The surface this small helical binder covers is a patch of strands, bordered by a helix and several loops, on a DUF4258 domain-containing protein from unclassified Chloroflexota. Every structure and outcome here is a computer prediction, and none has been measured.

Target sequence: MSDQHIIFRVHAIQRMFERGISEKNVKKVLQTGEMIEDYSDEMPFPGGLMLGRHGSRPLHVVASETANPDELVIITVYEPAPSHWKSNFKSRKP

Starting binder: QSLREVVERILYPYFKDNPKLFEYAVDFMEDQGEILLSYSNSIEGVAEVIREVASENAEEIASMSPDDLDEQAPFFFLRLMRLFRAQ

Computed backbone of the complex, before any changes:
């Protein structure tokens, strides 16, 4: 997922605005974050859930390639809730 | 007719009592549908996939908060893509 053009769709932009998350924050997660769920073997195009941080804020970014492999679409961006995720934000609470 | 109008028509019966969630769900599904359109060029094919996901999950989705729906995004995206491949 390096060297790709990052496309932010309307839904993702609205969530980023609501949560004070910039495009730079998302790009950093894609560059240096950890893929915690990988959907590539289950789908026609590579995609997954990435975990990163901006300062103390954990960020989850859901992204997928399109039919154009040079493009990566940001599906959504959110700050994982501590009530739903274990303290490492990589595993869901039961 | 536009993809947004199609998505609105599909989702309205499920979300008519929660306008804020309706707008959120329409925005989300329209974005997913535009990804699918890049592969198929068929609004009708995309609409069928969206209709099936909506009908499968309607009661659960209609009771969710927007934050809960965000965390379900990977589930809905994967389901849409699987159904699209089956066409």
């Amino acid at each position: 997922m390096s060297d790709q053009h990052i496309i932010f769709r309307v839904h993702a932009i609205q969530r980023m605005f609501e949560r004070g998350i910039s495009e730079k924050n998302v790009k950093k997660v894609l560059q240096t974050g950890e893929m915690i769920e990988d959907y590539s073997d289950e789908m026609p195009f590579p995609g997954g859930l990435m975990l990163g941080r901006h300062g103390s804020r954990p960020l989850h970014v859901v992204a997928s390639e399109t039919a154009n492999p040079d493009e990566l679409v940001i599906i959504t961006v959110y700050e994982p809730a501590p009530s739903h995720w274990k303290s490492n934000f990589k595993s869901r609470k039961p | 007719q536009s993809l947004r109008e199609v998505v609105e028509r599909i989702l309205y019966p499920y979300f008519k009592d929660n306008p804020k969630l309706f707008e959120y769900a329409v925005d989300f599904m329209e974005d997913q549908g535009e990804i699918l359109l890049s592969y198929s060029n068929s609004i009708e094919g995309v609409a069928e996939v969206i209709r099936e996901v909506a009908s499968e999950n309607a009661e659960e989705i209609a009771s969710m908060s927007p934050d809960d729906l965000d965390e379900q995004a990977p589930f809905f995206f994967l389901r849409l893509m699987r159904l699209f491949r089956a066409q």

The binder meets the target through its second and fourth helices. Each round mutates the parent, the best design so far, and is compared with it.

## Round 1

What happens with Asp27→Ser, Tyr39→Asp, Glu71→Arg and Leu78→Val? The variant ranks lower, with no reliable pose. In the parent, binder Tyr39 lies against target Phe45, and Glu71 hydrogen-bonds to target His84 and Trp85. Losing the ring or reversing the charge could each be costly.

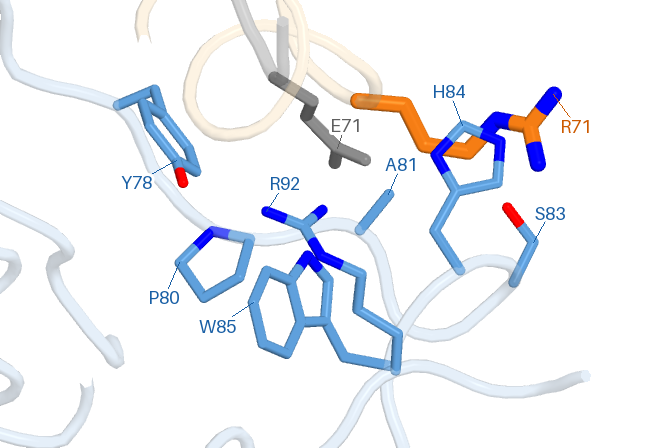
Glu71→Arg overlaid on the parent's pose near target His84 and Trp85, with the old side chain gray, the new one orange and target residues blue. Each close-up shows one of several predicted models, with close polar atoms joined by dashes; the discussion ignores those that don't recur across predictions.

## Round 2

How do Asp31→Glu and Asp68→Thr fare? They are predicted to impair binding, and the binder's placement becomes uncertain. Asp31 hydrogen-bonds to the backbone of target His11, a geometry that a longer side chain may spoil. Asp68 only grazes target His84.

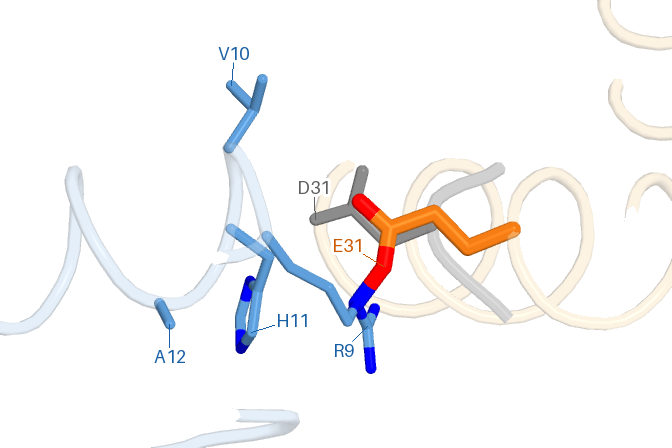
Asp31→Glu beside target Arg9 and His11.

## Round 3

What about Phe28→Leu, Ile35→Gly, Tyr39→Leu and Glu71→Lys? Predicted affinity is lower, and no clear pose emerges. Glycine removes the side chain covering target Val73 and Ile75 and tends to loosen helices. Binder positions 39 and 71 also change again, so the cause remains open.

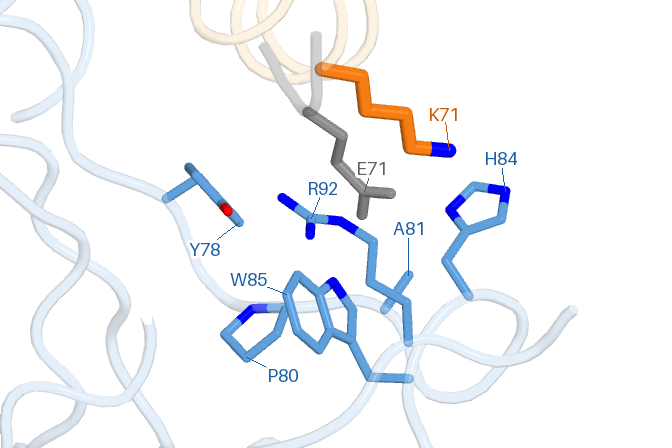
Glu71→Lys near target Tyr78, His84 and Trp85.

## Round 4

Do Asp27→Lys, Glu34→Asp, Phe77→Tyr and Arg85→Lys help? The set is predicted to be damaging, leaving no dependable pose. Shortening Glu34 may strain its salt bridge with target Arg9, while Tyr77 would bring a hydroxyl toward the nonpolar Met43 and Ile75 of the target.

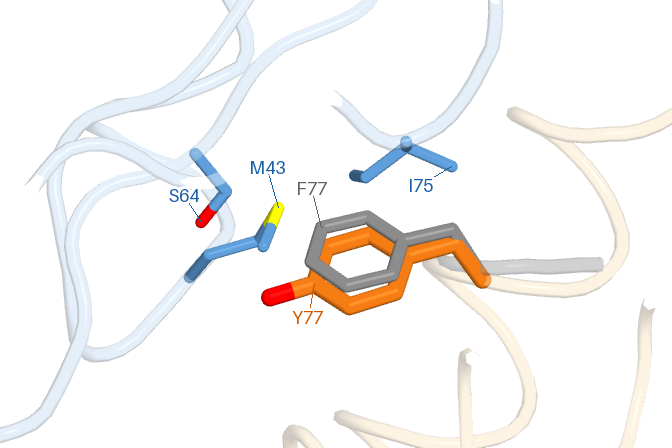
Phe77→Tyr overlaid on the parent's pose near target Met43, Ser64 and Ile75.

## Round 5

What follows from Tyr24→Ala and Asp27→Ser? Predicted affinity is much higher, and this becomes the parent. Tyr24 rested on target His11 and Arg15, while Asp27 hardly reached His11. Now the backbone of Ala24 and the new Ser27 both hydrogen-bond to that histidine. Smaller residues plausibly let the helix settle closer, and farther along, binder Ser38 gains a bond to the backbone of target Ala67.

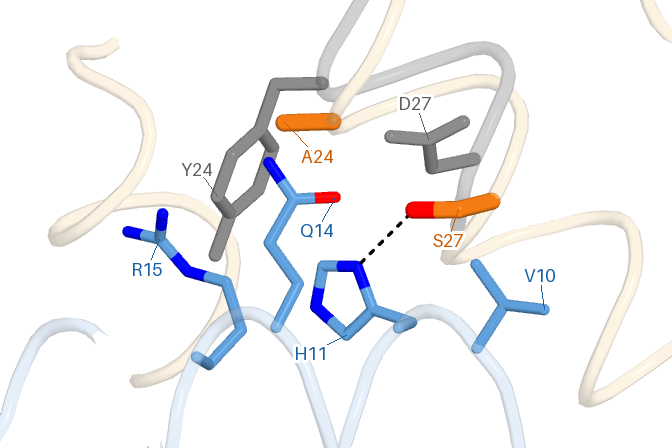
Tyr24→Ala and Asp27→Ser around target His11, Gln14 and Arg15.

## Round 6

Where do Ser27→Asp, Glu34→Met, Leu69→Ile and Pro74→Ala lead? They are predicted to destabilize the complex severely, and the pose becomes unreliable. Restoring aspartate may undo serine's fit against target His11. However, the contacts of Glu34 with target Arg9 and of Pro74 with target Tyr39 and Val62 are also at stake.

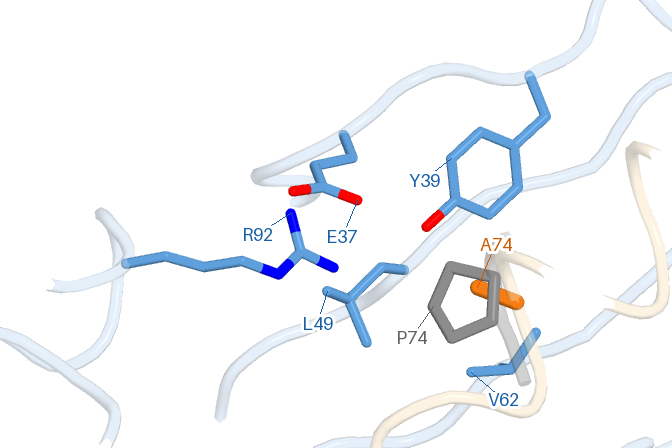
Pro74→Ala near target Tyr39 and Val62.

## Round 7

And Phe28→Leu on its own? It is predicted to improve binding and is carried forward. Leucine still touches target His11, as the ring did, and its backbone now hydrogen-bonds to that residue, suggesting that less bulk allows a better approach. This mutation also appeared in round 3, which shows how companions can hide a useful change.

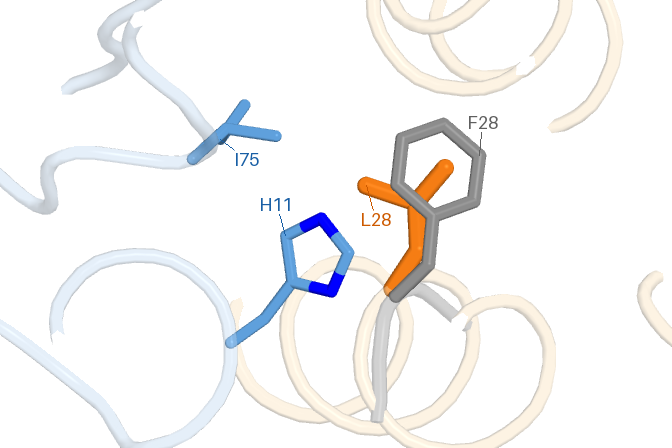
Phe28→Leu beside target His11 and Ile75.

## Round 8

What comes of Ala24→Ile, Ser27→Met, Leu28→Ile and Asp70→Pro? The variant ranks far lower and cannot be placed with confidence. The first three put longer or β-branched side chains around target His11. Proline also removes Asp70's salt bridges with target Arg15 and Arg19 and its hydrogen bonds to target His11 and Thr76.

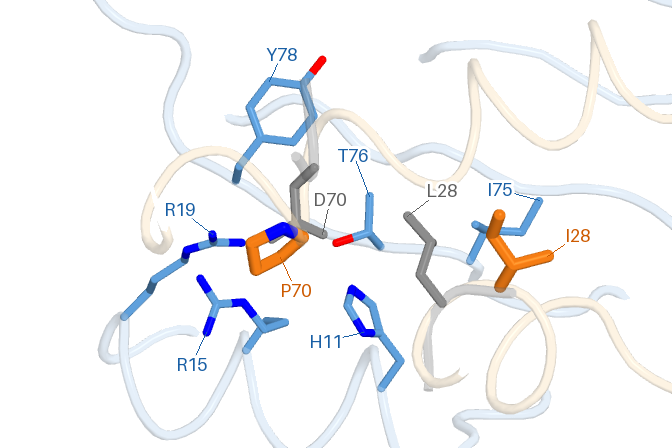
Asp70→Pro and Leu28→Ile overlaid on the parent's pose near target His11, Arg15, Arg19 and Thr76.

## Round 9

How does the complex respond to Asp31→Ser, Glu34→Met, Pro74→Ala and Met81→Arg? The combination is predicted to be advantageous and becomes the parent. Ser31 gives up a bond to the backbone of target His11, but Met34 stays against target Arg9, which gains a salt bridge from binder Glu30. Ala74 keeps contact with target Val62. Arg81 trades target Met43 and Pro44 for Tyr39 while retaining Phe45, and binder Leu36 now reaches Phe45 too. No single mutation can take the credit.

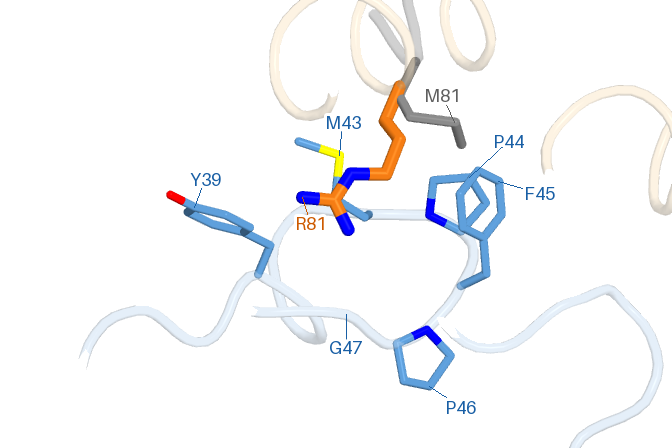
Met81→Arg among target Tyr39, Met43, Pro44 and Phe45.

## Round 10

What do Ser27→Gln and Leu36→Val do? Predicted affinity is much lower. Gln27 hydrogen-bonds to target Gln14 in place of His11, and the shorter Val36 no longer reaches target Phe45. Binder Ile35 also leaves Phe45, and Glu30 loses its salt bridge, suggesting that the helix has shifted.

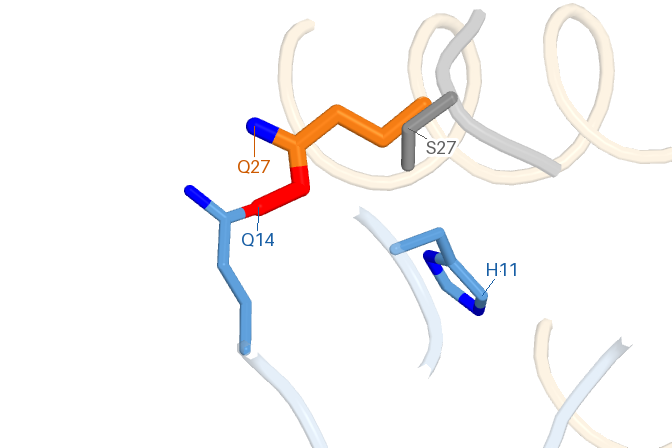
Ser27→Gln beside target His11 and Gln14.

## Round 11

Are Leu28→Phe, Gln32→Thr, Leu36→Gln and Phe77→Tyr advantageous? They are predicted to be very damaging. Phe28 forfeits the backbone bond to target His11, and polar Gln36 only brushes target Phe45. Thr32 and Tyr77 still meet target Ile75, but Tyr77 loses target Ser64. Round 7 makes the returning phenylalanine a likely contributor.

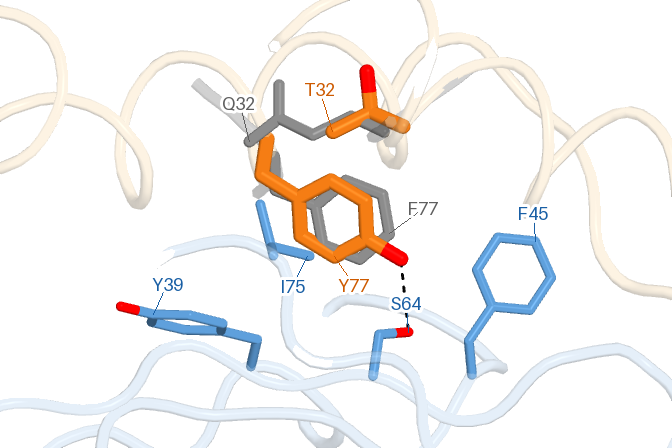
Phe77→Tyr and Gln32→Thr near target Ser64 and Ile75.

## Round 12

What if Leu36→Gln is paired with Arg81→Lys? The pair is predicted to impair binding sharply, with no trustworthy pose. Both original residues lie against target Phe45. Glutamine is more polar than leucine, and lysine lacks arginine's flat guanidinium group, so either may cover an aromatic ring less well.

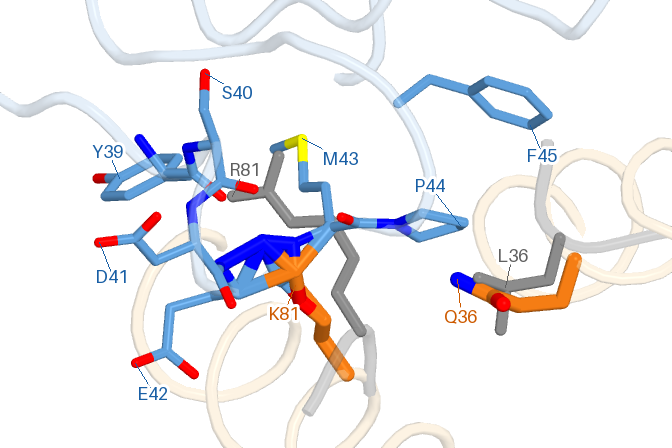
Arg81→Lys and Leu36→Gln near target Tyr39 and Phe45.

## Round 13

Does Ala62→Pro make a difference? It ranks far lower, and the pose is uncertain. Ala62 has no persistent target contact, so the interface offers no direct explanation. It sits in the binder's third helix, where proline may distort the fold that positions the binding helices.

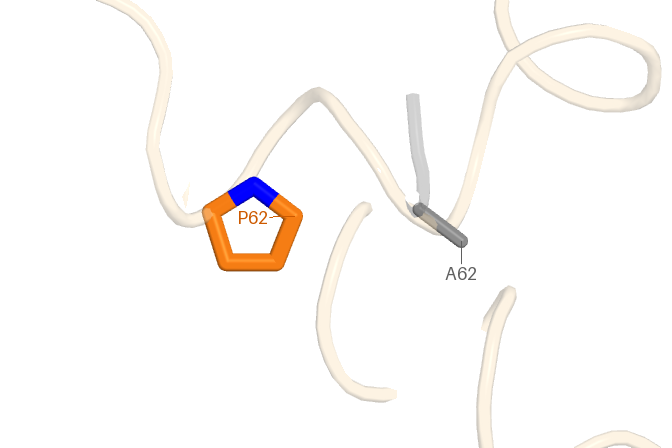
Ala62→Pro overlaid on the parent's pose, with no target residue close enough to draw.

## Round 14

What is the effect of Leu28→Asn, Glu30→Arg, Glu71→Asp and Gln72→Glu? They are predicted to destabilize the complex greatly, and no convincing pose remains. Asn28 replaces a nonpolar contact with target His11, and Arg30 would face the like charge of target Arg9. Asp71 may be too short for glutamate's bonds to target Ala81, His84 and Trp85.

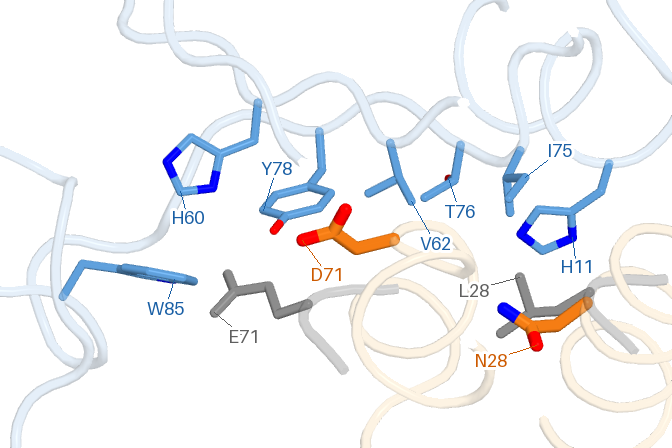
Glu71→Asp and Leu28→Asn overlaid on the parent's pose near target His11, Tyr78 and Trp85.

## Round 15

How about Asn41→Phe? Predicted affinity is far lower. Neither side chain at this binder loop position steadily touches the target, yet Leu28 loses its bond to target His11, Glu30 its bridge to target Arg9, and Ile35 its contact with target Val73. The effect seems indirect, perhaps arising from a reshaped loop.

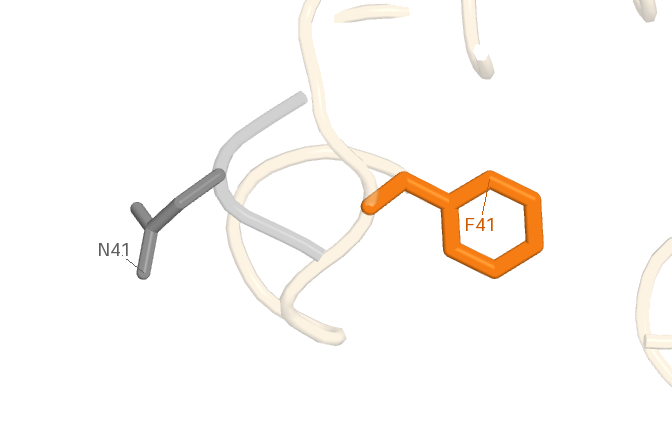
Asn41→Phe with the parent overlaid on the new pose and no target residue close enough to draw.

## Round 16

What results from Gln32→Ile, Asp68→Glu, Leu78→Arg and Arg85→Leu? The set is predicted to stabilize the complex and becomes the parent. Arg78 keeps leucine's contact with target Tyr39 and adds a salt bridge to target Glu42. Ile32 and Leu85 preserve contacts with target Ile75 and Pro44, now through nonpolar side chains, while Glu68 stays peripheral. These better chemical matches may together outweigh Glu71's lost bond to target Trp85.

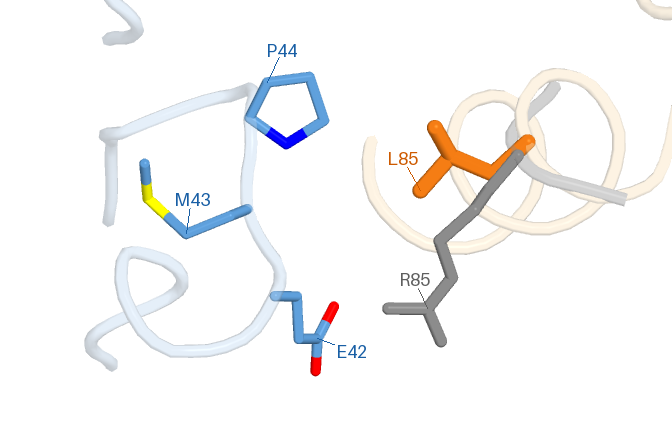
Arg85→Leu beside target Glu42, Met43 and Pro44.

## Round 17

What happens with Phe77→Ser and Arg81→Trp? The pair is predicted to be tolerated, ranking about level, so the parent stays. Ser77 keeps target Phe45 but gives up target Tyr39, Ser64 and Ile75. Trp81 loses the salt bridge to target Glu42, yet covers target Phe45 and Pro46 and hydrogen-bonds to the backbone of Pro44. Gains and losses may cancel.

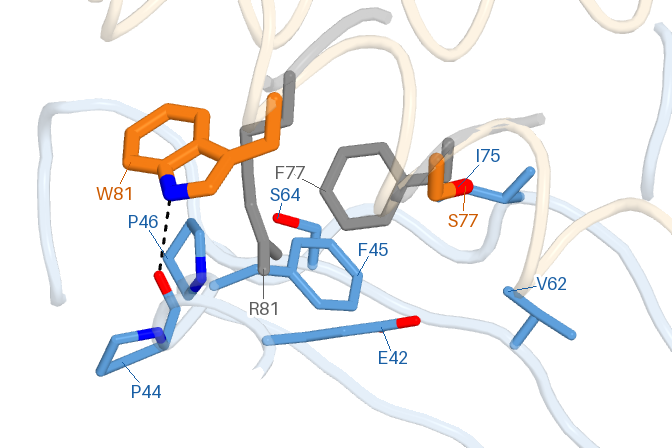
Arg81→Trp and Phe77→Ser near target Glu42, Pro44, Phe45, Pro46 and Ile75.

## Round 18

How do Ser27→Tyr and Arg81→His compare? The variant ranks lower. Tyr27 spreads across target Val10, His11 and Gln14, but the hydrogen bonds from binder positions 27 and 28 to His11 disappear. His81 touches target Met43 and Phe45 without bridging to Glu42. The added surface apparently does not repay the lost polar interactions.

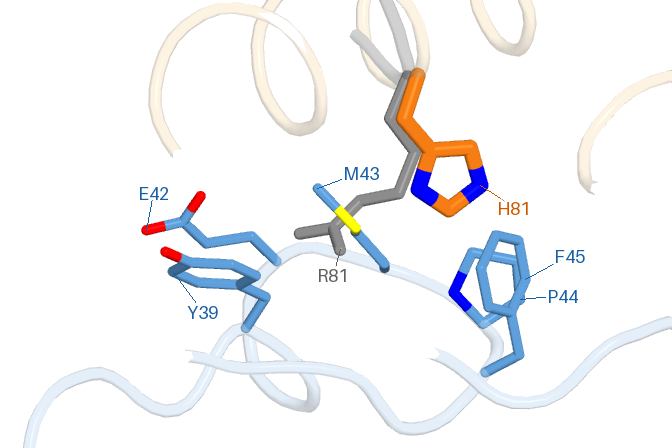
Arg81→His near target Glu42, Met43 and Phe45.

## What the target wants

The best design comes from round 16 and combines the mutations of rounds 5, 7, 9 and 16. It ranks far above the start, with a confidently predicted interface.

Final binder: QSLREVVERILYPYFKDNPKLFEAAVSLMESIGMILLSYSNSIEGVAEVIREVASENAEEIASMSPDELDEQAAFFFRRLRRLFLAQ

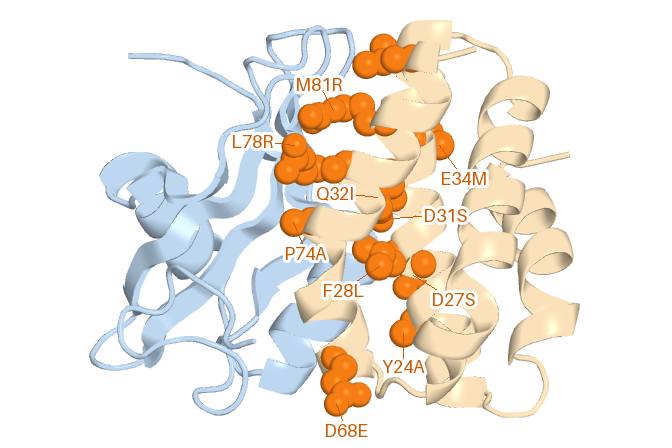
The final complex, with the target pale blue, the binder pale orange and side chains that differ from the start as orange spheres.

Around target His11, the predictions favor small residues at binder positions 24 and 27 and leucine at 28, all hydrogen-bonding to the histidine. They also favor nonpolar cover: binder Ile32 and Ile35 over target Ile75, Leu36 and Tyr39 against target Phe45, and Leu85 on target Pro44. Phe77 spans target Ile75 and Phe45, though serine is tolerated there alongside Trp81.

Complementary charges complete the modelled interface. Binder Glu30 meets target Arg9, Asp67 and Asp70 meet target Arg15 and Arg19, and arginines at 78, 81 and 82 surround target Glu42. Binder Glu71 hydrogen-bonds to target Ala81 and His84.

Most of these preferences are inferred from grouped mutations. With that caution, the predictions favor avoiding bulk near target His11, shorter or polar residues at binder position 36, and replacements for the acids at 30, 70 and 71. Away from the interface, single mutations argue against proline at binder position 62 and phenylalanine at 41.